A helical minibinder against a bacterial virulence associated protein

The starting design was a helical minibinder of 68 residues that lay against its target, a bacterial virulence associated protein, mainly through its fourth helix, with the third helix alongside. All structures and changes in binding described here were computed, not measured.

Target sequence: MHQKSLRTPSNRRPTLPGEILVEEFLVPLGITQSAFSAHIGITAARLSEIIHGKRALTIDTALRFERALGMDAETWLRLQLSVDLYDAKHGELAKIAASIKPIKPQKTA

Starting binder: MIDLERLARMTNPEDAVFELAELYAPTDDEDAMYADANKVLELMGIEDPEEVARILARGFNAYRASRQ

Structure prediction before any mutation:
């Protein structure tokens, strides 16, 4: 419903790869999610889960997006990586930081 | 050879991507086009994956829309 803002604060959750898929590719091309999933050979349920952030974009699916849409799989995977890193740091970072100490250089004889 | 450094000095990255699409149109080599487009954005210092993806999509879509 609402128009998506192009400006986001640096601490907001990154945009999902599925949101980019819908906003920049499927909507402008006039392709439904159902038609797209059929075209690339994955189930509509799997595509819906990726679009809504319930399932991570895999290398296999990123390659299917590349073949169908032209944008390289690496760009698709970097979008997913950004989301995954954000989620880990905002849910796990404090625990990870508390449990791991930096390795310090040792002096030699 | 396409002069990626000249494209990277442009102010608007979507325009740089548009021009790259124009230059690649005779070759029909999308793999090379995307590789060069990513390189241009890297040279412009654009590292955020969302920004990269939107610039690539919008620049190439603007080119496709400009065709007869």
């Amino acid at each position: 419903m609402h128009q998506k803002s192009l400006r986001t604060p640096s601490n907001r959750r990154p945009t999902l790869p599925g949101e980019i898929l819908v906003e920049e590719f499927l909507v402008p091309l006039g392709i439904t999610q159902s038609a797209f999933s059929a075209h690339i050979g994955i189930t509509a349920a799997r595509l819906s889960e990726i679009i809504h952030g319930k399932r991570a974009l895999t290398i296999d699916t990123a390659l299917r997006f590349e073949r169908a849409l032209g944008m390289d799989a690496e760009t698709w995977l970097r979008l997913q990586l950004s989301v995954d890193l954000y989620d880990a740091k905002h849910g796990e970072l404090a625990k990870i930081a508390a449990s791991i100490k930096p390795i310090k250089p040792q002096k030699t004889a | 050879m396409i002069d990626l450094e000249r494209l990277a000095r442009m102010t608007n990255p979507e325009d740089a991507v548009f021009e790259l699409a124009e230059l690649y149109a005779p070759t029909d080599d999308e793999d090379a086009m995307y590789a060069d487009a990513n390189k241009v954005l890297e040279l412009m210092g654009i590292e955020d994956p969302e920004e990269v993806a939107r610039i690539l999509a919008r620049g190439f879509n603007a080119y496709r829309a400009s065709r007869q």

On the binder's fourth helix, R54 and R58 faced an acidic stretch of the target. R54 lay against target I20 and E24 and formed salt bridges with E23 and E24, while R58 rested on E24 and paired with its charge. Binder A53 sat against target M71 and L79, binder L56 against M71, and binder A57 against E24 and F25. At one end of this row, binder P49 met target R78 and L79, and binder E50 hydrogen bonded to target T15. At the other, binder N61 hydrogen bonded to the backbone of target E24. From the binder's third helix, Y34 covered target G70 and M71, N38 hydrogen bonded to target D72, and D31 sat near the like charge of target E66. This design was the current lead at the outset.

The first step was R58→E, and the variant's predicted grip on the target loosened sharply. The arginine had paired with target E24, whereas the glutamate found no lasting contact and the binder took up a different pose. Turning an attraction into a repulsion was the likely cause, and the substitution was dropped.

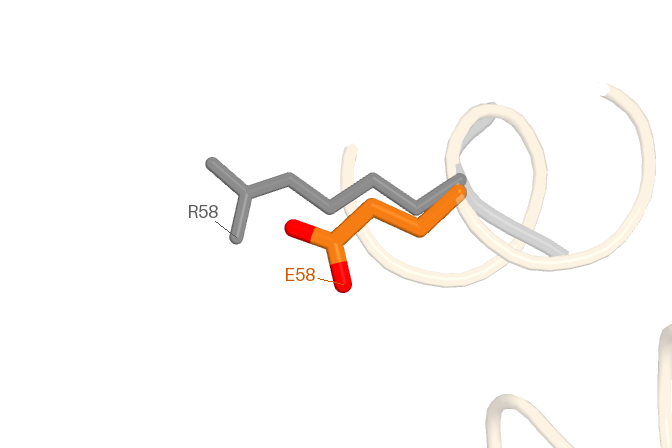
R58→E, with the old binder laid onto the new pose and no target residue near enough to draw; close-ups show the old side chain in gray, the new in orange and target residues in blue. The close-ups each come from a single predicted structure, whose polar contacts are dashed; the discussion ignores those that don't recur across predictions.

For R54→Q with R58→Q, the computed affinity declined steeply. With both arginines gone from target E23 and E24, the binder could not be placed reliably. Glutamine is long and polar but neutral, which suggested that hydrogen bonding ability could not stand in for positive charge here.

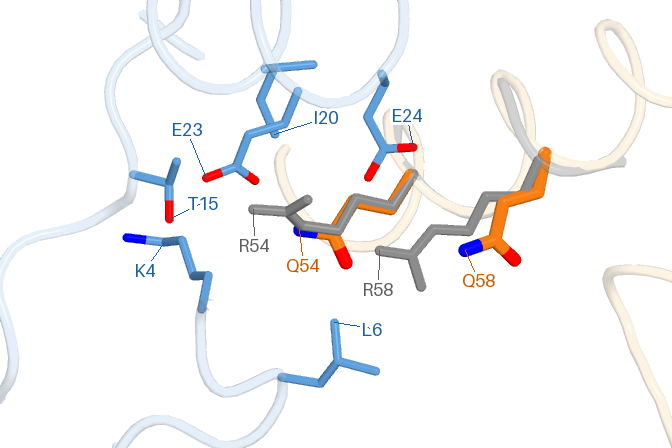
R54→Q and R58→Q, laid onto the earlier design's pose, with target residues including I20, E23 and E24.

Predicted binding after R54→W alone deteriorated badly, and no trustworthy pose emerged. Tryptophan offers a broad surface that might have covered target I20, but it is rigid, bulky and unable to reproduce the arginine's salt bridges to target E23 and E24.

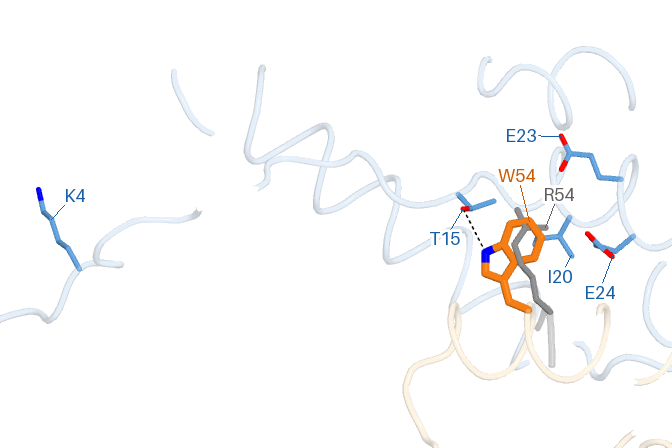
R54→W beside target K4, T15, I20, E23 and E24.

The modelled interface after Y34→S with A57→R was plausibly far less stable, and the binder's placement became uncertain. Serine removed the ring that had covered target G70 and M71, while arginine put a long side chain where only a methyl group had met target E24 and F25. Either could have done the damage.

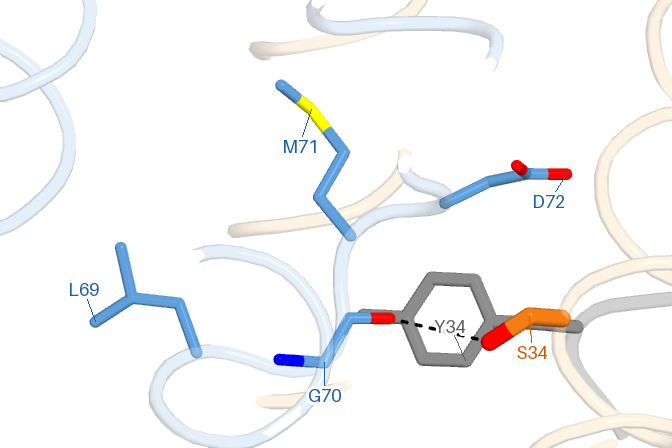
Y34→S beside target L69, G70, M71 and D72.

With A53→G, the predicted grip loosened. The alanine had nestled against target M71 and L79, while glycine only grazed M71 and T75. The lost methyl group probably filled useful space, and glycine also tends to destabilize a helix.

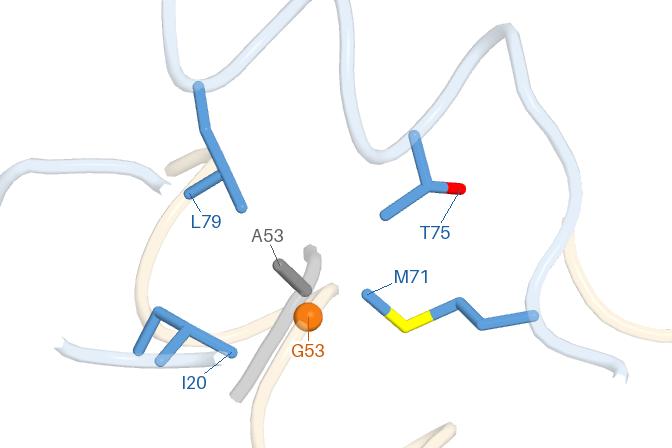
A53→G among target I20, M71, T75 and L79.

For R54→E with L56→Y, the expected affinity fell a long way, leaving no dependable pose. Glutamate brought negative charge to a position that had paired with target E23 and E24, and tyrosine put a larger ring where leucine had met target M71. Charge repulsion would fit the earlier losses at binder position 54, though the tyrosine's share could not be separated.

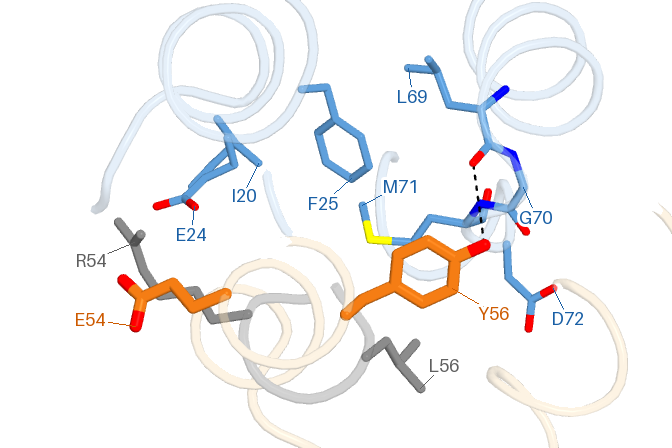
R54→E and L56→Y with target residues including I20, E24, F25 and M71.

Computed binding after N61→D with R64→E deteriorated severely, again without a credible placement. Binder N61 had hydrogen bonded to the backbone of target E24, and binder R64 had just brushed target L29. Aspartate lacks the amide donor of asparagine, and both substitutions made the helix more negative, which probably suited the acidic surface poorly.

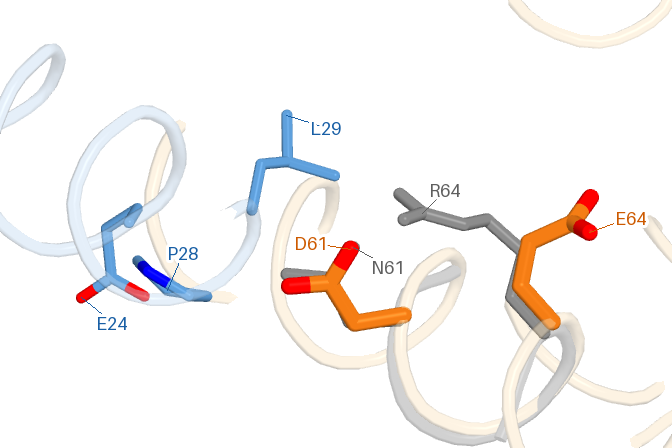
N61→D and R64→E near target E24, P28 and L29.

After R64→Q, the modelled interface was plausibly as stable as before. The glancing contact with target L29 disappeared, while binder Y34 gained contact with target D72 and binder L56 with target T75. The charge at position 64 seemed dispensable in this setting, but with no net gain the starting design remained the current lead.

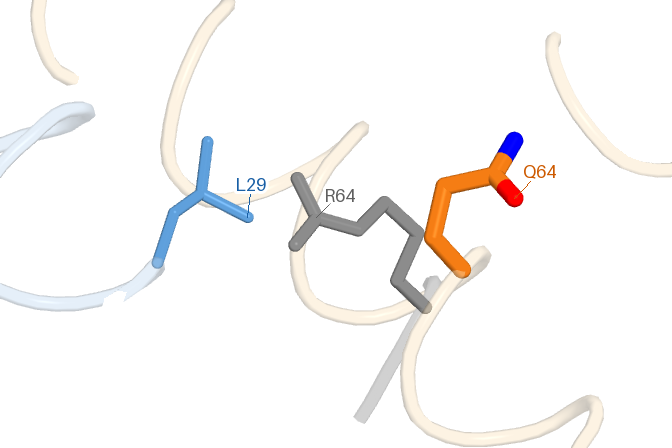
R64→Q near target L29.

The predicted grip of the A57→L variant slackened greatly, and its pose could not be trusted. Alanine had fitted closely against target E24 and F25. Leucine is a reasonable chemical partner for phenylalanine, so lack of room was the likelier problem, as it may have been for arginine at this position.

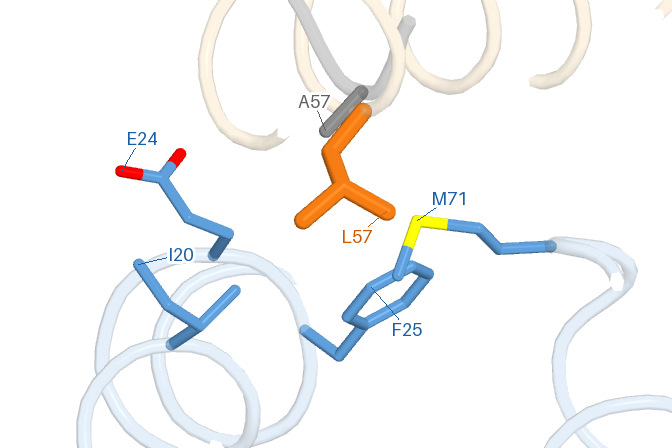
A57→L among target I20, E24, F25 and M71.

For N38→H, the computed affinity improved. The asparagine had hydrogen bonded to target D72, and histidine kept that partner while also reaching target T75. Nearby, binder Y34 gained a hydrogen bond to the backbone of target G70 and settled against D72. The imidazole ring apparently spanned these polar groups better than the shorter amide. This variant became the current lead.

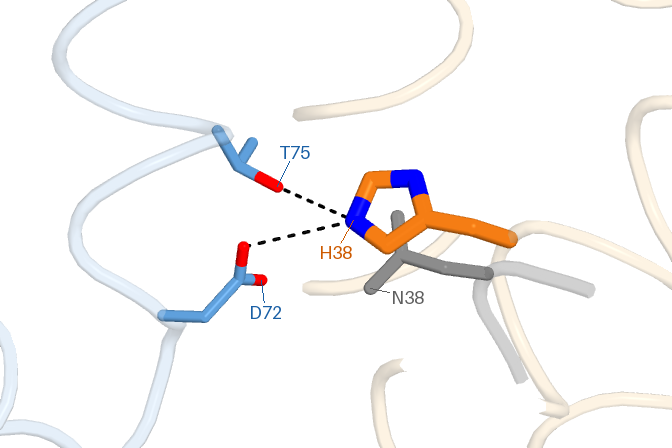
N38→H beside target D72 and T75.

Predicted binding after T11→P with E14→A, added on top of H38, improved greatly. Binder position 11 lay in a loop and position 14 in the second helix, and neither had a persistent target contact before or after. Elsewhere, binder R64 came to rest on target G70, while binder Y34 lost its packing against target M71 and a hydrogen bond to that residue's backbone. These contacts did not explain so large a gain. Proline may have stiffened the loop and alanine may have favored the helix, but neither was tried alone. Both were carried forward with H38 as the current lead.

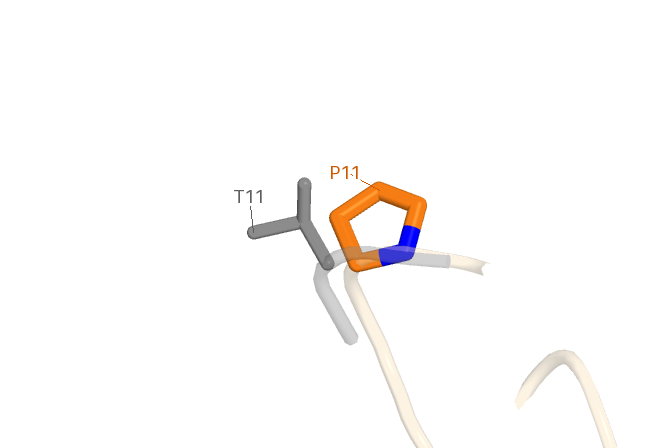
T11→P, with no target residue near enough to draw.

The modelled interface after A57→S was plausibly less stable. Serine hydrogen bonded to the side chain and backbone of target E24, but gave up the alanine's contact with F25, and the pose shifted. Binder D31 left target E66 for a salt bridge with target R67, binder Y34 moved from target D72 to M71, and binder H38 exchanged the side chain of D72 for its backbone. The new polar contacts apparently did not make up for disturbing a snug nonpolar fit, so alanine stayed.

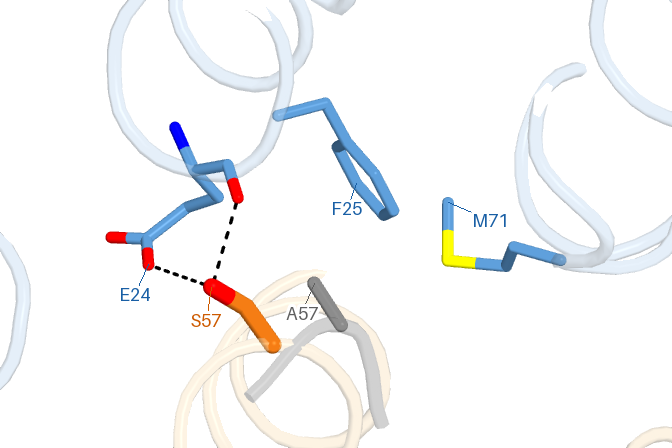
A57→S beside target E24, F25 and M71.

With L56→V, the predicted grip weakened. In the current lead the leucine reached target M71 and T75, whereas valine reached only M71. Binder R54 also lost a salt bridge it had by then formed with target E19, and binder R64 came off target G70. Valine was probably too short for the site, and its branching near the backbone is less suited to a helix.

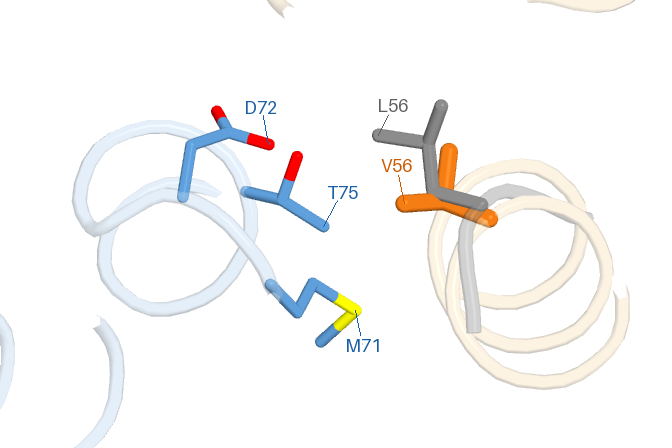
L56→V beside target M71, D72 and T75.

For R58→A, the expected affinity dropped steeply. Alanine kept neither the packing nor the salt bridge with target E24. The pose shifted, separating binder Y34 from target D72, binder H38 from target T75, and binder D31 from target E66. Since alanine adds no repulsion, this suggested that losing the arginine could itself account for much of the earlier result with glutamate.

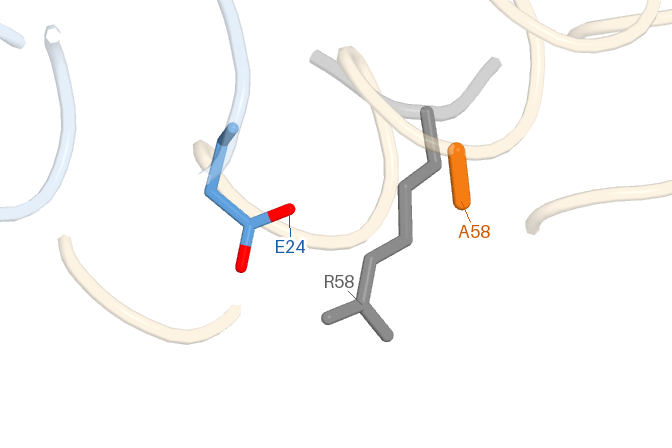
R58→A beside target E24.

Computed binding after P49→D with R54→Y deteriorated. Aspartate preserved the proline's contact with target R78, adding a salt bridge to it and a hydrogen bond to target S82. Tyrosine still lay against target I20 and E24 and hydrogen bonded to E23, but the salt bridges to E19, E23 and E24 were gone. Target M71 meanwhile lost contact with binder A53 and regained it with binder Y34. The missing arginine may have outweighed anything the aspartate offered, and neither substitution was kept.

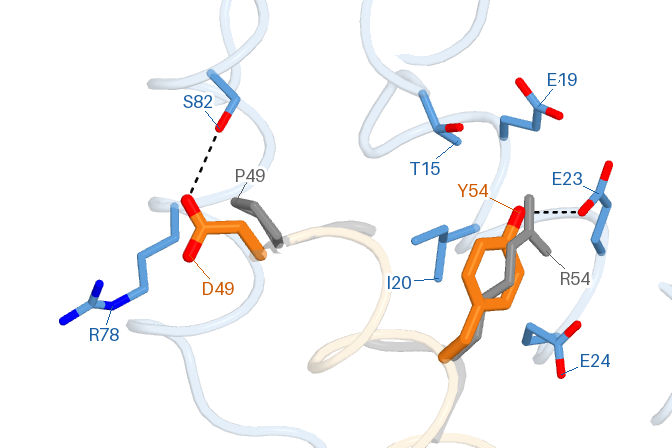
P49→D and R54→Y with target residues including E19, I20, E23, E24, R78 and S82.

After A53→Y, the modelled interface was plausibly much less stable, with no convincing bound arrangement. The space against target M71 and L79 that had held a methyl group probably could not take an aromatic ring. Together with the glycine result, this pointed to a site of about alanine's size.

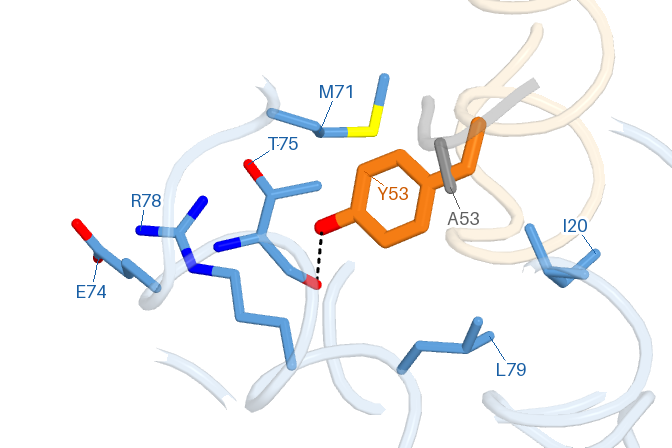
A53→Y among target I20, M71, E74, T75, R78 and L79.

With R9→D, the predicted grip neither tightened nor loosened. Neither side chain, on the binder's first helix, made lasting contact with the target, which probably explained why this charge reversal was tolerated. The current lead was unchanged.

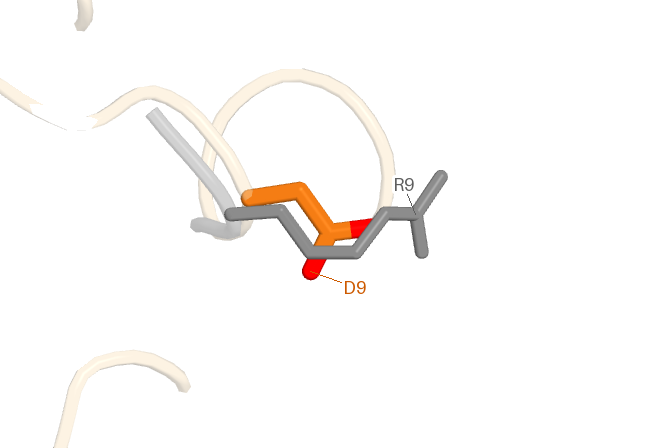
R9→D, with no target residue near enough to draw.

The best design overall carried T11→P, E14→A and N38→H. It was predicted to bind far better than the start, through a confidently modelled interface.

Final binder: MIDLERLARMPNPADAVFELAELYAPTDDEDAMYADAHKVLELMGIEDPEEVARILARGFNAYRASRQ

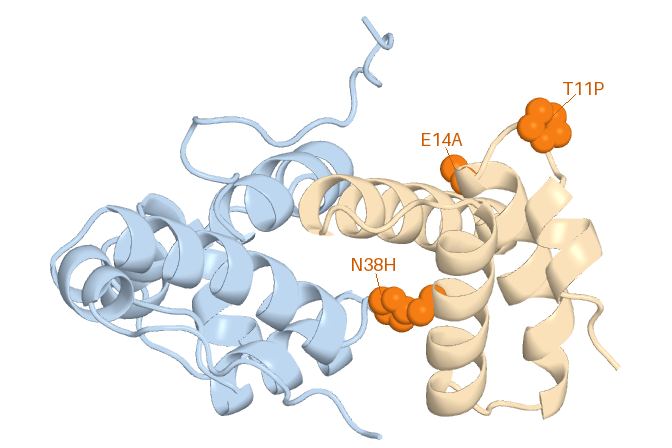
The final complex, with the target in pale blue, the binder in pale orange and the side chains that differ from the start as orange spheres.

The predictions favored a binder with arginines at positions 54 and 58 facing the target's acidic E19, E23 and E24. Between and beside them, they favored alanine at binder positions 53 and 57, close against target M71, L79 and F25, and a leucine at 56 long enough to reach target M71 and T75. At binder position 38, histidine bridging target D72 and T75 was preferred to asparagine. Binder Y34, N61 and R64 completed the modelled interface, with R64 ending up hydrogen bonded to the backbone of target L69 and G70, although no step showed any of them to be needed on its own. Away from the interface, binder P11 and A14 were favored as a pair. What the predictions advised against was replacing either central arginine, making the far end of the fourth helix acidic, shortening the leucine, or exchanging the close-fitting alanines for anything bulky, for glycine at 53 or for serine at 57.